# Nanobody substitutions against a clostridial 3-dehydroquinate synthase

Target, 3-dehydroquinate synthase from an unclassified Clostridium (possibly a single domain): MKISFIKYEKDYQIPKLLGMNIEEIKEPEEIDNKIEELKKQKYTTIVIPNELASFSQDIISKYKYDPTLNIIIIPSKDN

Starting nanobody (both chains are numbered sequentially, without an antibody scheme): QVQLQESGGGLVQAGGSLRLSCAASGSISSINVLGWYRQAPGKLRELVAAINRGGETVYADSVKGRFTISRDNAKNTVYLQMNSLKAEDTAVYYCNAFRFTPYNARLYWGQGTQVTVSS

Computed backbone of the complex, before any changes:
Amino acid sequence: MKISFIKYEKDYQIPKLLGMNIEEIKEPEEIDNKIEELKKQKYTTIVIPNELASFSQDIISKYKYDPTLNIIIIPSKDN
Amino acid sequence: QVQLQESGGGLVQAGGSLRLSCAASGSISSINVLGWYRQAPGKLRELVAAINRGGETVYADSVKGRFTISRDNAKNTVYLQMNSLKAEDTAVYYCNAFRFTPYNARLYWGQGTQVTVSS
Repeated sequence: MKISFIKYEKDYQIPKLLGMNIEEIKEPEEIDNKIEELKKQKYTTIVIPNELASFSQDIISKYKYDPTLNIIIIPSKDN
Repeated sequence: QVQLQESGGGLVQAGGSLRLSCAASGSISSINVLGWYRQAPGKLRELVAAINRGGETVYADSVKGRFTISRDNAKNTVYLQMNSLKAEDTAVYYCNAFRFTPYNARLYWGQGTQVTVSS
């Protein structure tokens, strides 16, 4: 399994505690393209903070029943 | 499947102490992080503390120096020692597990335990 976290502006404690790969986006609207890019790089699990979930609804719906990509949303305050 | 069972919540006076426990059961060998989040009414759920397999810890700034997370690997239990409790610590405390398998990663949540700090 290959896992990456995606961040925007903030640093997050849980991804650092786990030593996850961390990808940064410069604007929240880039989230869908970043997820597709990571999927092409063979990432199978993408972790995003709750504050980005509203920008990723299209891609969450796209992969909802697709076993090749798992999108996990975590609570983001002070993480 | 992972089941998380919290205990130890209750009513305590300001300045007092409580110890929360969270027992993990089921497919627990691949749990990578165990932790505590809390949620007060009308507020977002926030990280309180977490611990990984290697014993490394992280804490919210608001609880540093007052709270200590620890893990008993033999019992598959995580503890939160809460000292010098304040009214703003009043919340439902949720145990959380981040579990990785060769095939998937998942978050698991307990049902929560109420902590109420009174003057």

All structures and binding changes here come from a model that predicts and assesses interfaces, and none is measured.

## N52->T

The binder's N52, in CDR2, rests against the target's helical L17 and hydrogen-bonds to its backbone. With threonine there, computed binding goes down and the model finds no reliable pose. Threonine's shorter reach may cost a hydrogen bond that this starting arrangement relies on. The starting design remains the incumbent.

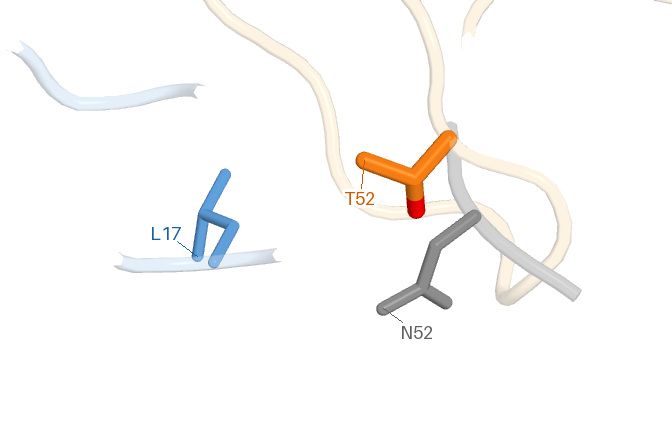
N52->T beside target L17, with the old side chain gray, the new one orange and target residues blue, as in all close-ups. Dashes in these pictures mark polar contacts in a single prediction; the description keeps to bonds found in a majority of the models.

## N52->D and L107->Y

This candidate changes the L17 contact along with CDR3's L107, which lies against target strand residues I72 and I74. It is far less likely to bind, by the model, and has no dependable placement. Aspartate cannot donate asparagine's side-chain hydrogen bond and puts charge beside a leucine, but its effect cannot be separated from the tyrosine's.

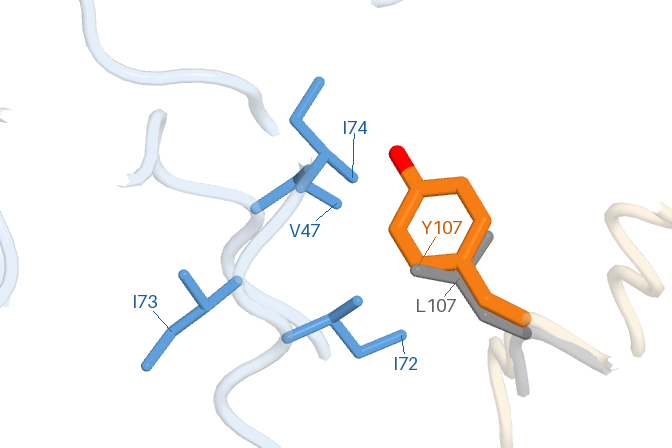
L107->Y laid onto the earlier pose, near target V47, I72, I73 and I74.

## N52->L, Y59->F, F100->W and T101->I

Besides N52, this alters Y59, whose backbone hydrogen-bonds to target Q13, and two CDR3 residues: F100 covers target M1, I3 and L18, while T101 grazes M1. Computed binding drops, and the pose is uncertain. Every replacement is hydrophobic, so adding nonpolar surface is apparently not enough. Leucine has no polar group for the L17 backbone, and tryptophan may crowd its site.

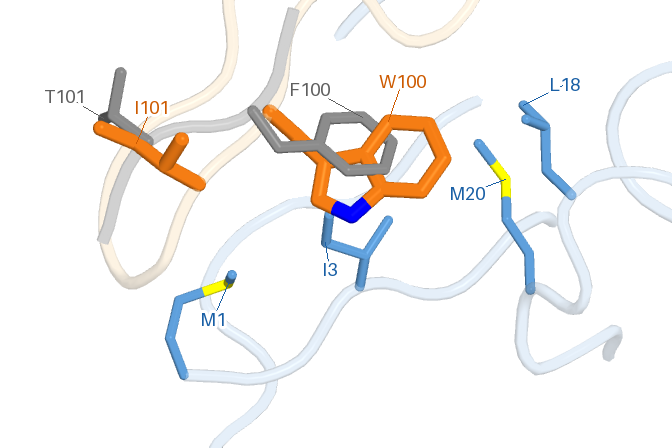
F100->W and T101->I with target M1, I3, L18 and M20.

## F98->W and T101->I

The binder's F98, in CDR3, sits against target L18, M20 and I72, and T101 only brushes M1. Computed binding is essentially unchanged, so the incumbent stays.

W98 keeps those partners and also reaches target I14, V47 and I74, while I101 remains peripheral. Binder R45 picks up target P75, and binder A105 loses M1. The hydrophobic patch seems to have room for a larger ring, though the extra contact brings this pair no net gain.

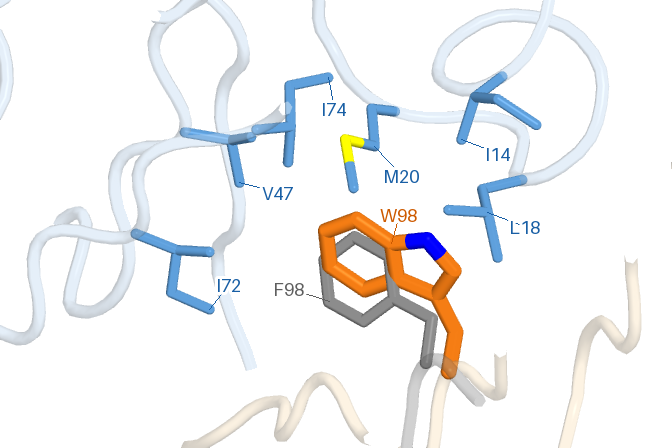
F98->W among target I14, L18, M20, V47, I72 and I74.

## V33->N, V58->K, F98->L and F100->V

V33 in CDR1 touches target L17 and L18, V58 in CDR2 touches Q13 and L17, and both phenylalanines cover the neighboring hydrophobic patch. Computed binding falls steeply, with no trustworthy pose. Putting polar groups against the helix while shrinking both rings plausibly strips away much of the nonpolar contact.

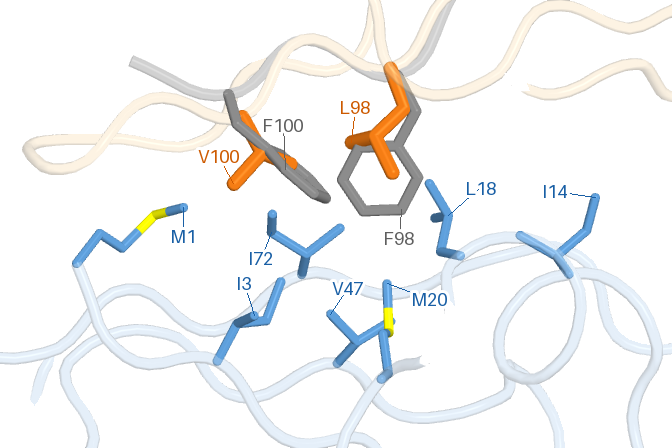
F98->L and F100->V laid onto the earlier pose, near target I3, L18, M20 and I72.

## I51->V, F98->L, A105->D and R106->K

Binder I51 and R106 only skim target L17 and I72, respectively. F98 covers the hydrophobic patch, and A105 touches M1 and makes a backbone hydrogen bond to N70. By the model, this candidate is less likely to bind, and its placement is unresolved. The lost ring and the new carboxylate near nonpolar surface are likelier culprits than the two conservative substitutions.

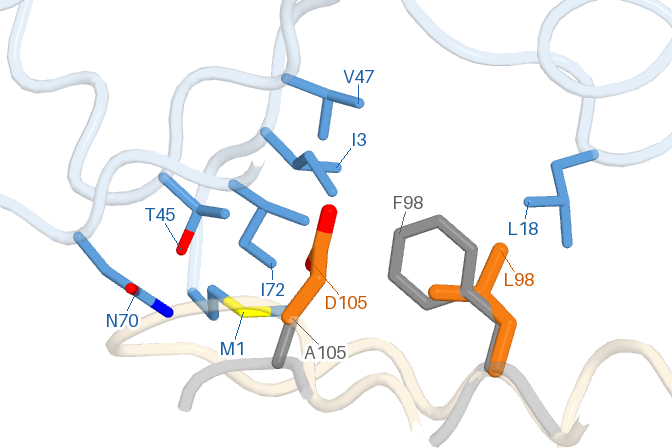
A105->D and F98->L laid onto the earlier pose, near target M1, L18, N70 and I72.

## N52->H, Y59->F, F98->E and L107->A

N52 and Y59 hydrogen-bond to the target helix, while F98 and L107 both lean on the strand around I72. The result is a large drop in computed binding and no convincing pose. Glutamate would be costly to bury among leucine, methionine and isoleucine, and alanine would leave the strand less covered. Either could contribute.

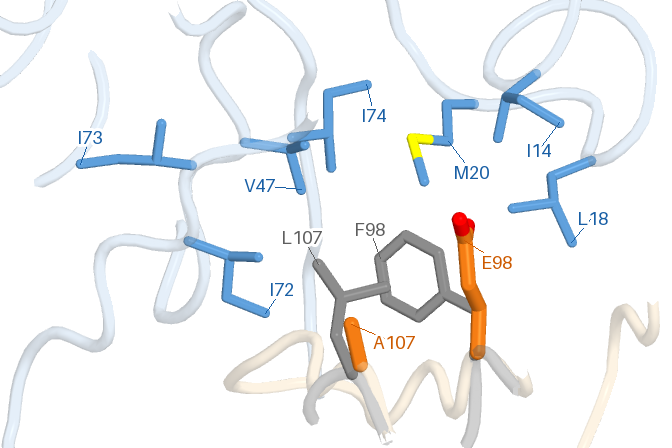
F98->E and L107->A laid onto the earlier pose, near target L18, M20, I72 and I74.

## V58->Y and L107->Y

Tyrosines replace V58, which meets target Q13 and L17, and L107, which meets I72 and I74. Computed binding goes up, and this candidate becomes the incumbent.

The pose shifts. Y58 contacts Q13, and Y107 extends from I74 along the target's P75, S76 and K77 loop. Binder V33 and F98 gain target I14, and binder Y37 moves from P75 to K77. Binder L47 loses I14, and Y59 loses its bond to Q13. Broad rings with polar tips may suit these partly polar edges, although neither tyrosine is tested alone.

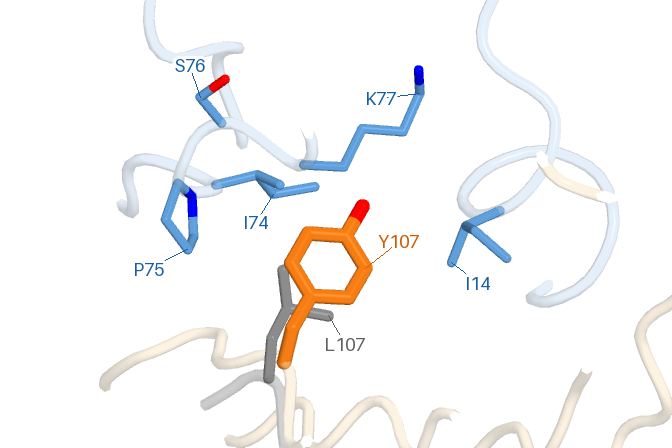
L107->Y with the old binder laid onto the new pose, beside target I14, I74, P75, S76 and K77.

## N52->F, Y58->T, A105->P and Y107->T

In the incumbent, N52 holds target L17, Y58 meets Q13, A105 touches I74, and Y107 follows the loop. This candidate is much less likely to bind, by the model, which cannot settle on a pose. It removes both new tyrosines and N52's hydrogen-bonding group, and proline may also distort CDR3.

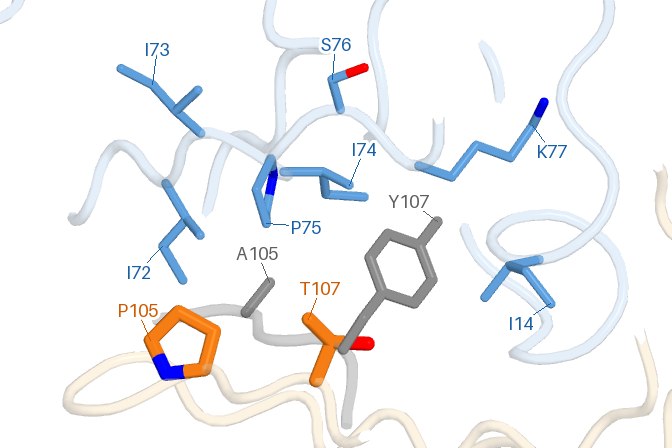
A105->P and Y107->T laid onto the earlier pose, near target I74, P75, S76 and K77.

## P102->Q

The binder's P102, in CDR3, lies against target M1. With glutamine, the nanobody is more likely to bind, by the model, and the substitution joins the incumbent. Q102 still touches M1, so the contacts don't explain the gain. Releasing proline's backbone constraint might let CDR3 settle more comfortably.

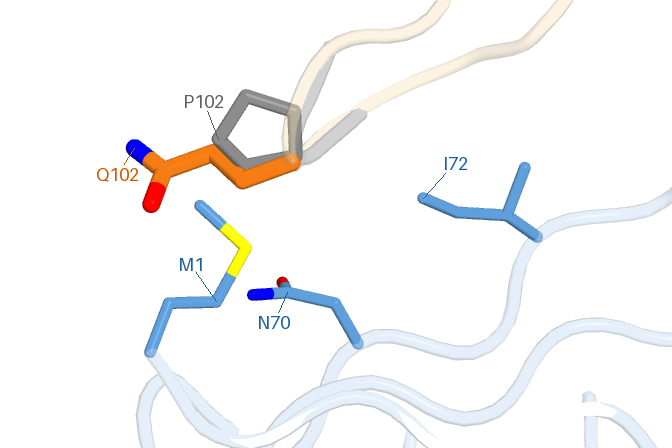
P102->Q near target M1, N70 and I72.

## A50->V and F98->H

Binder A50 makes glancing contact with target I14 and L17, and F98 now nestles against I14, L18 and I74. Computed binding goes down sharply, leaving no credible pose. Histidine keeps a ring but is smaller and more polar, probably a poor match for these aliphatic neighbors. Valine could also crowd the helix.

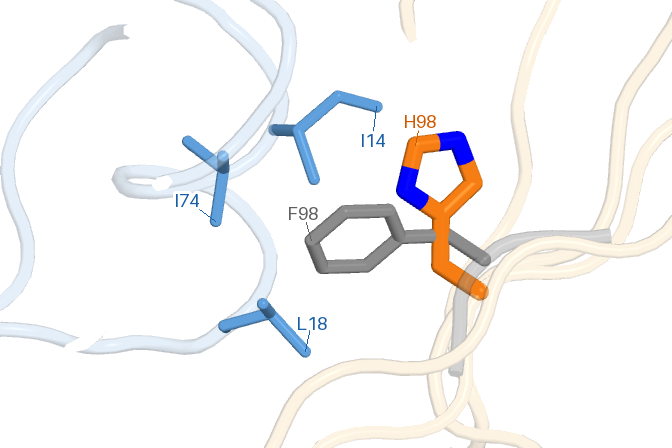
F98->H with target I14, L18 and I74.

## N52->K and Y107->F

N52 both touches and hydrogen-bonds to target L17, while Y107 spans I74 through K77. The model rates this pair far less likely to bind.

K52 still bonds to the L17 backbone but no longer lies snugly against that residue. F107 contacts target I14, I74 and D78, leaving P75 through K77. Binder L47 gains Q13 and I14, Y58 trades Q13 for L17, V33 loses L17, and F98 loses I74. A hydrogen bond at 52 is evidently not sufficient, and the disturbed packing may matter more.

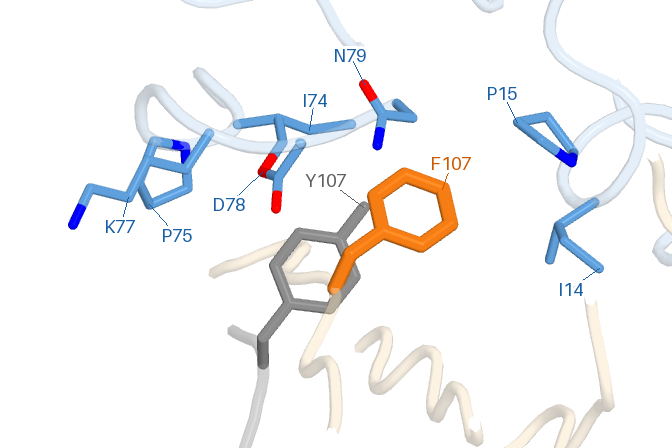
Y107->F near target I14, I74, P75, K77 and D78.

## N52->T, G54->S, F100->L and N104->Y

N52 holds target L17, and G54 in CDR2 has no consistent partner. F100 now covers target I3, M20, V47 and I72, while N104 just brushes I72. Computed binding rises, and all four substitutions enter the incumbent.

T52 touches L17 without the hydrogen bond, L100 keeps only I72, S54 stays uninvolved, and Y104 remains marginal. Binder L47 regains I14 and Y58 adds L17, while V33 loses L17. A better seat on the helix may explain the gain, but no single substitution can be credited. N52->T lowers computed binding in the starting design, so its effect either depends on context or is outweighed here.

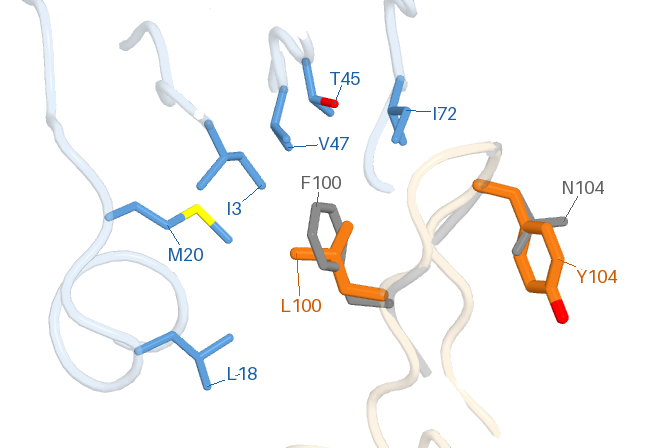
F100->L and N104->Y near target I3, M20, V47 and I72.

## Y58->H, F98->Y, Y104->S and A105->E

Y58 lies on target Q13 and L17, F98 on I14, L18 and I74, and A105 on I74, with Y104 skimming I72. Computed binding plunges, and no pose is well supported. A hydroxyl at 98 and a carboxylate at 105 would both bring polar atoms toward I74, where shedding their bound water is probably costly.

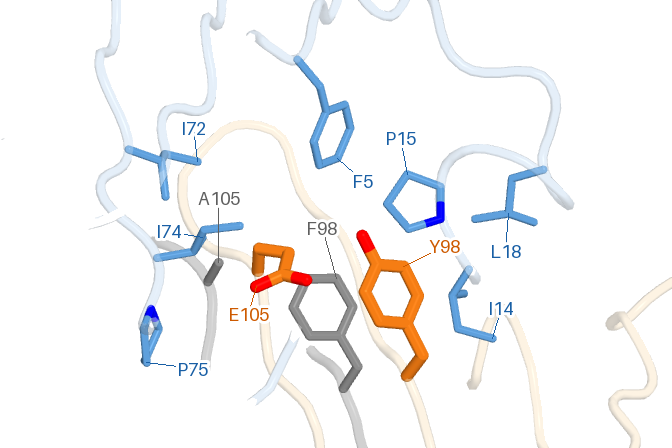
F98->Y and A105->E near target I14, L18, I72 and I74.

## L100->G

The binder's L100 rests on target I72. Glycine leaves the candidate far less likely to bind, by the model, and without a clear pose. This lone substitution shows that the position matters to the prediction despite its modest contact. Glycine probably both uncovers I72 and loosens CDR3.

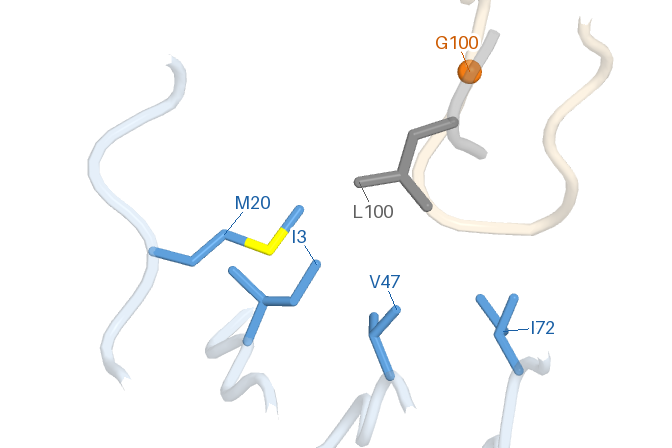
L100->G laid onto the earlier pose, near target I3, M20, V47 and I72.

## Y58->S and Q102->R

Y58 spans target Q13 and L17, while Q102 now lightly touches M1, T45, N70 and I72. There is a large fall in computed binding.

S58 retains only L17, R102 makes a backbone hydrogen bond to target N70, and binder L47 picks up Q13. These additions apparently cannot offset the lost aromatic cover on the helix, though arginine's charge may share the blame.

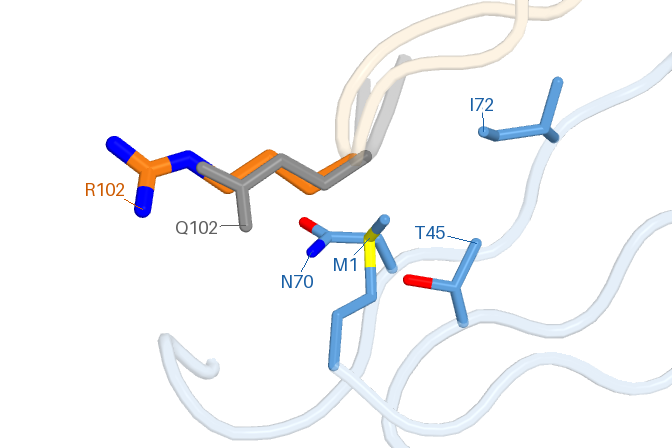
Q102->R near target M1, T45, N70 and I72.

## A50->S, Y103->F, Y104->V and A105->R

A50 grazes target I14 and L17, Y103 grazes N70 and I72, Y104 grazes I72, and A105 sits against I74. By the model, binding becomes much less likely, and the placement is unreliable. A long, charged arginine where alanine meets isoleucine is the main suspect, but it is not isolated.

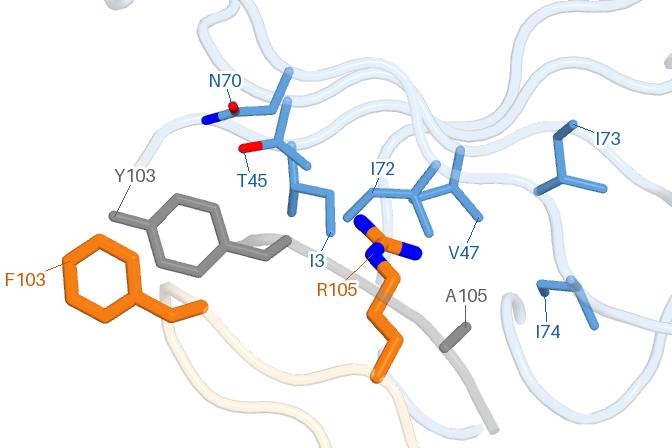
A105->R and Y103->F laid onto the earlier pose, near target N70, I72, I73 and I74.

## The resulting nanobody

The best design overall carries N52->T, G54->S, V58->Y, F100->L, P102->Q, N104->Y and L107->Y. It is far more likely to bind than the start, by the model, although its predicted interface is only moderately confident.

Final sequence: QVQLQESGGGLVQAGGSLRLSCAASGSISSINVLGWYRQAPGKLRELVAAITRSGETYYADSVKGRFTISRDNAKNTVYLQMNSLKAEDTAVYYCNAFRLTQYYARYYWGQGTQVTVSS

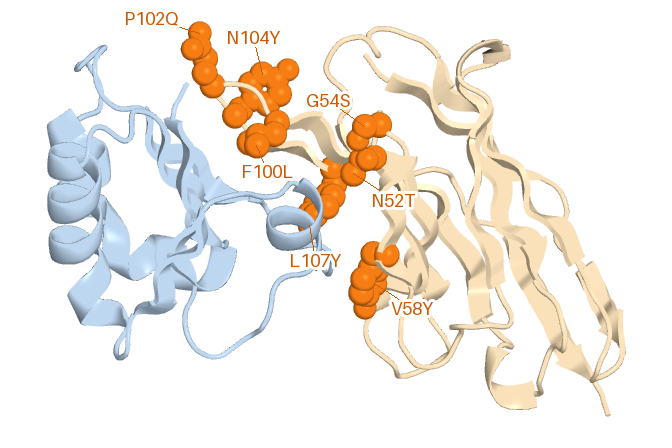
The final complex, with the target pale blue, the binder pale orange and side chains that differ from the start as orange spheres.

## What this target wants from a binder

The predictions favor nonpolar cover across the target's helix (I14, L17, L18) and strand (I72, I74). Binder F98 bridges the two and appears to need a large hydrophobic ring; tryptophan is tolerated in the starting pose. V33, L47 and T52 meet the helix, L100 supplies hydrophobic bulk at I72, and the small A105 fits against I74.

At the edges, the model prefers tyrosines: Y58 over target Q13 and L17, and Y107 along I74, P75 and K77. Framework Y37 and W109 also flank K77, and R45 makes backbone hydrogen bonds with K77 and D78. Glutamine is favored over proline at 102.

The predictions argue against glycine at 100 and, less directly because those substitutions come in groups, against polar or smaller residues at 98, charge at 52 or 105, and removing either edge tyrosine. Extra contacts or hydrogen bonds alone do not reliably raise computed binding.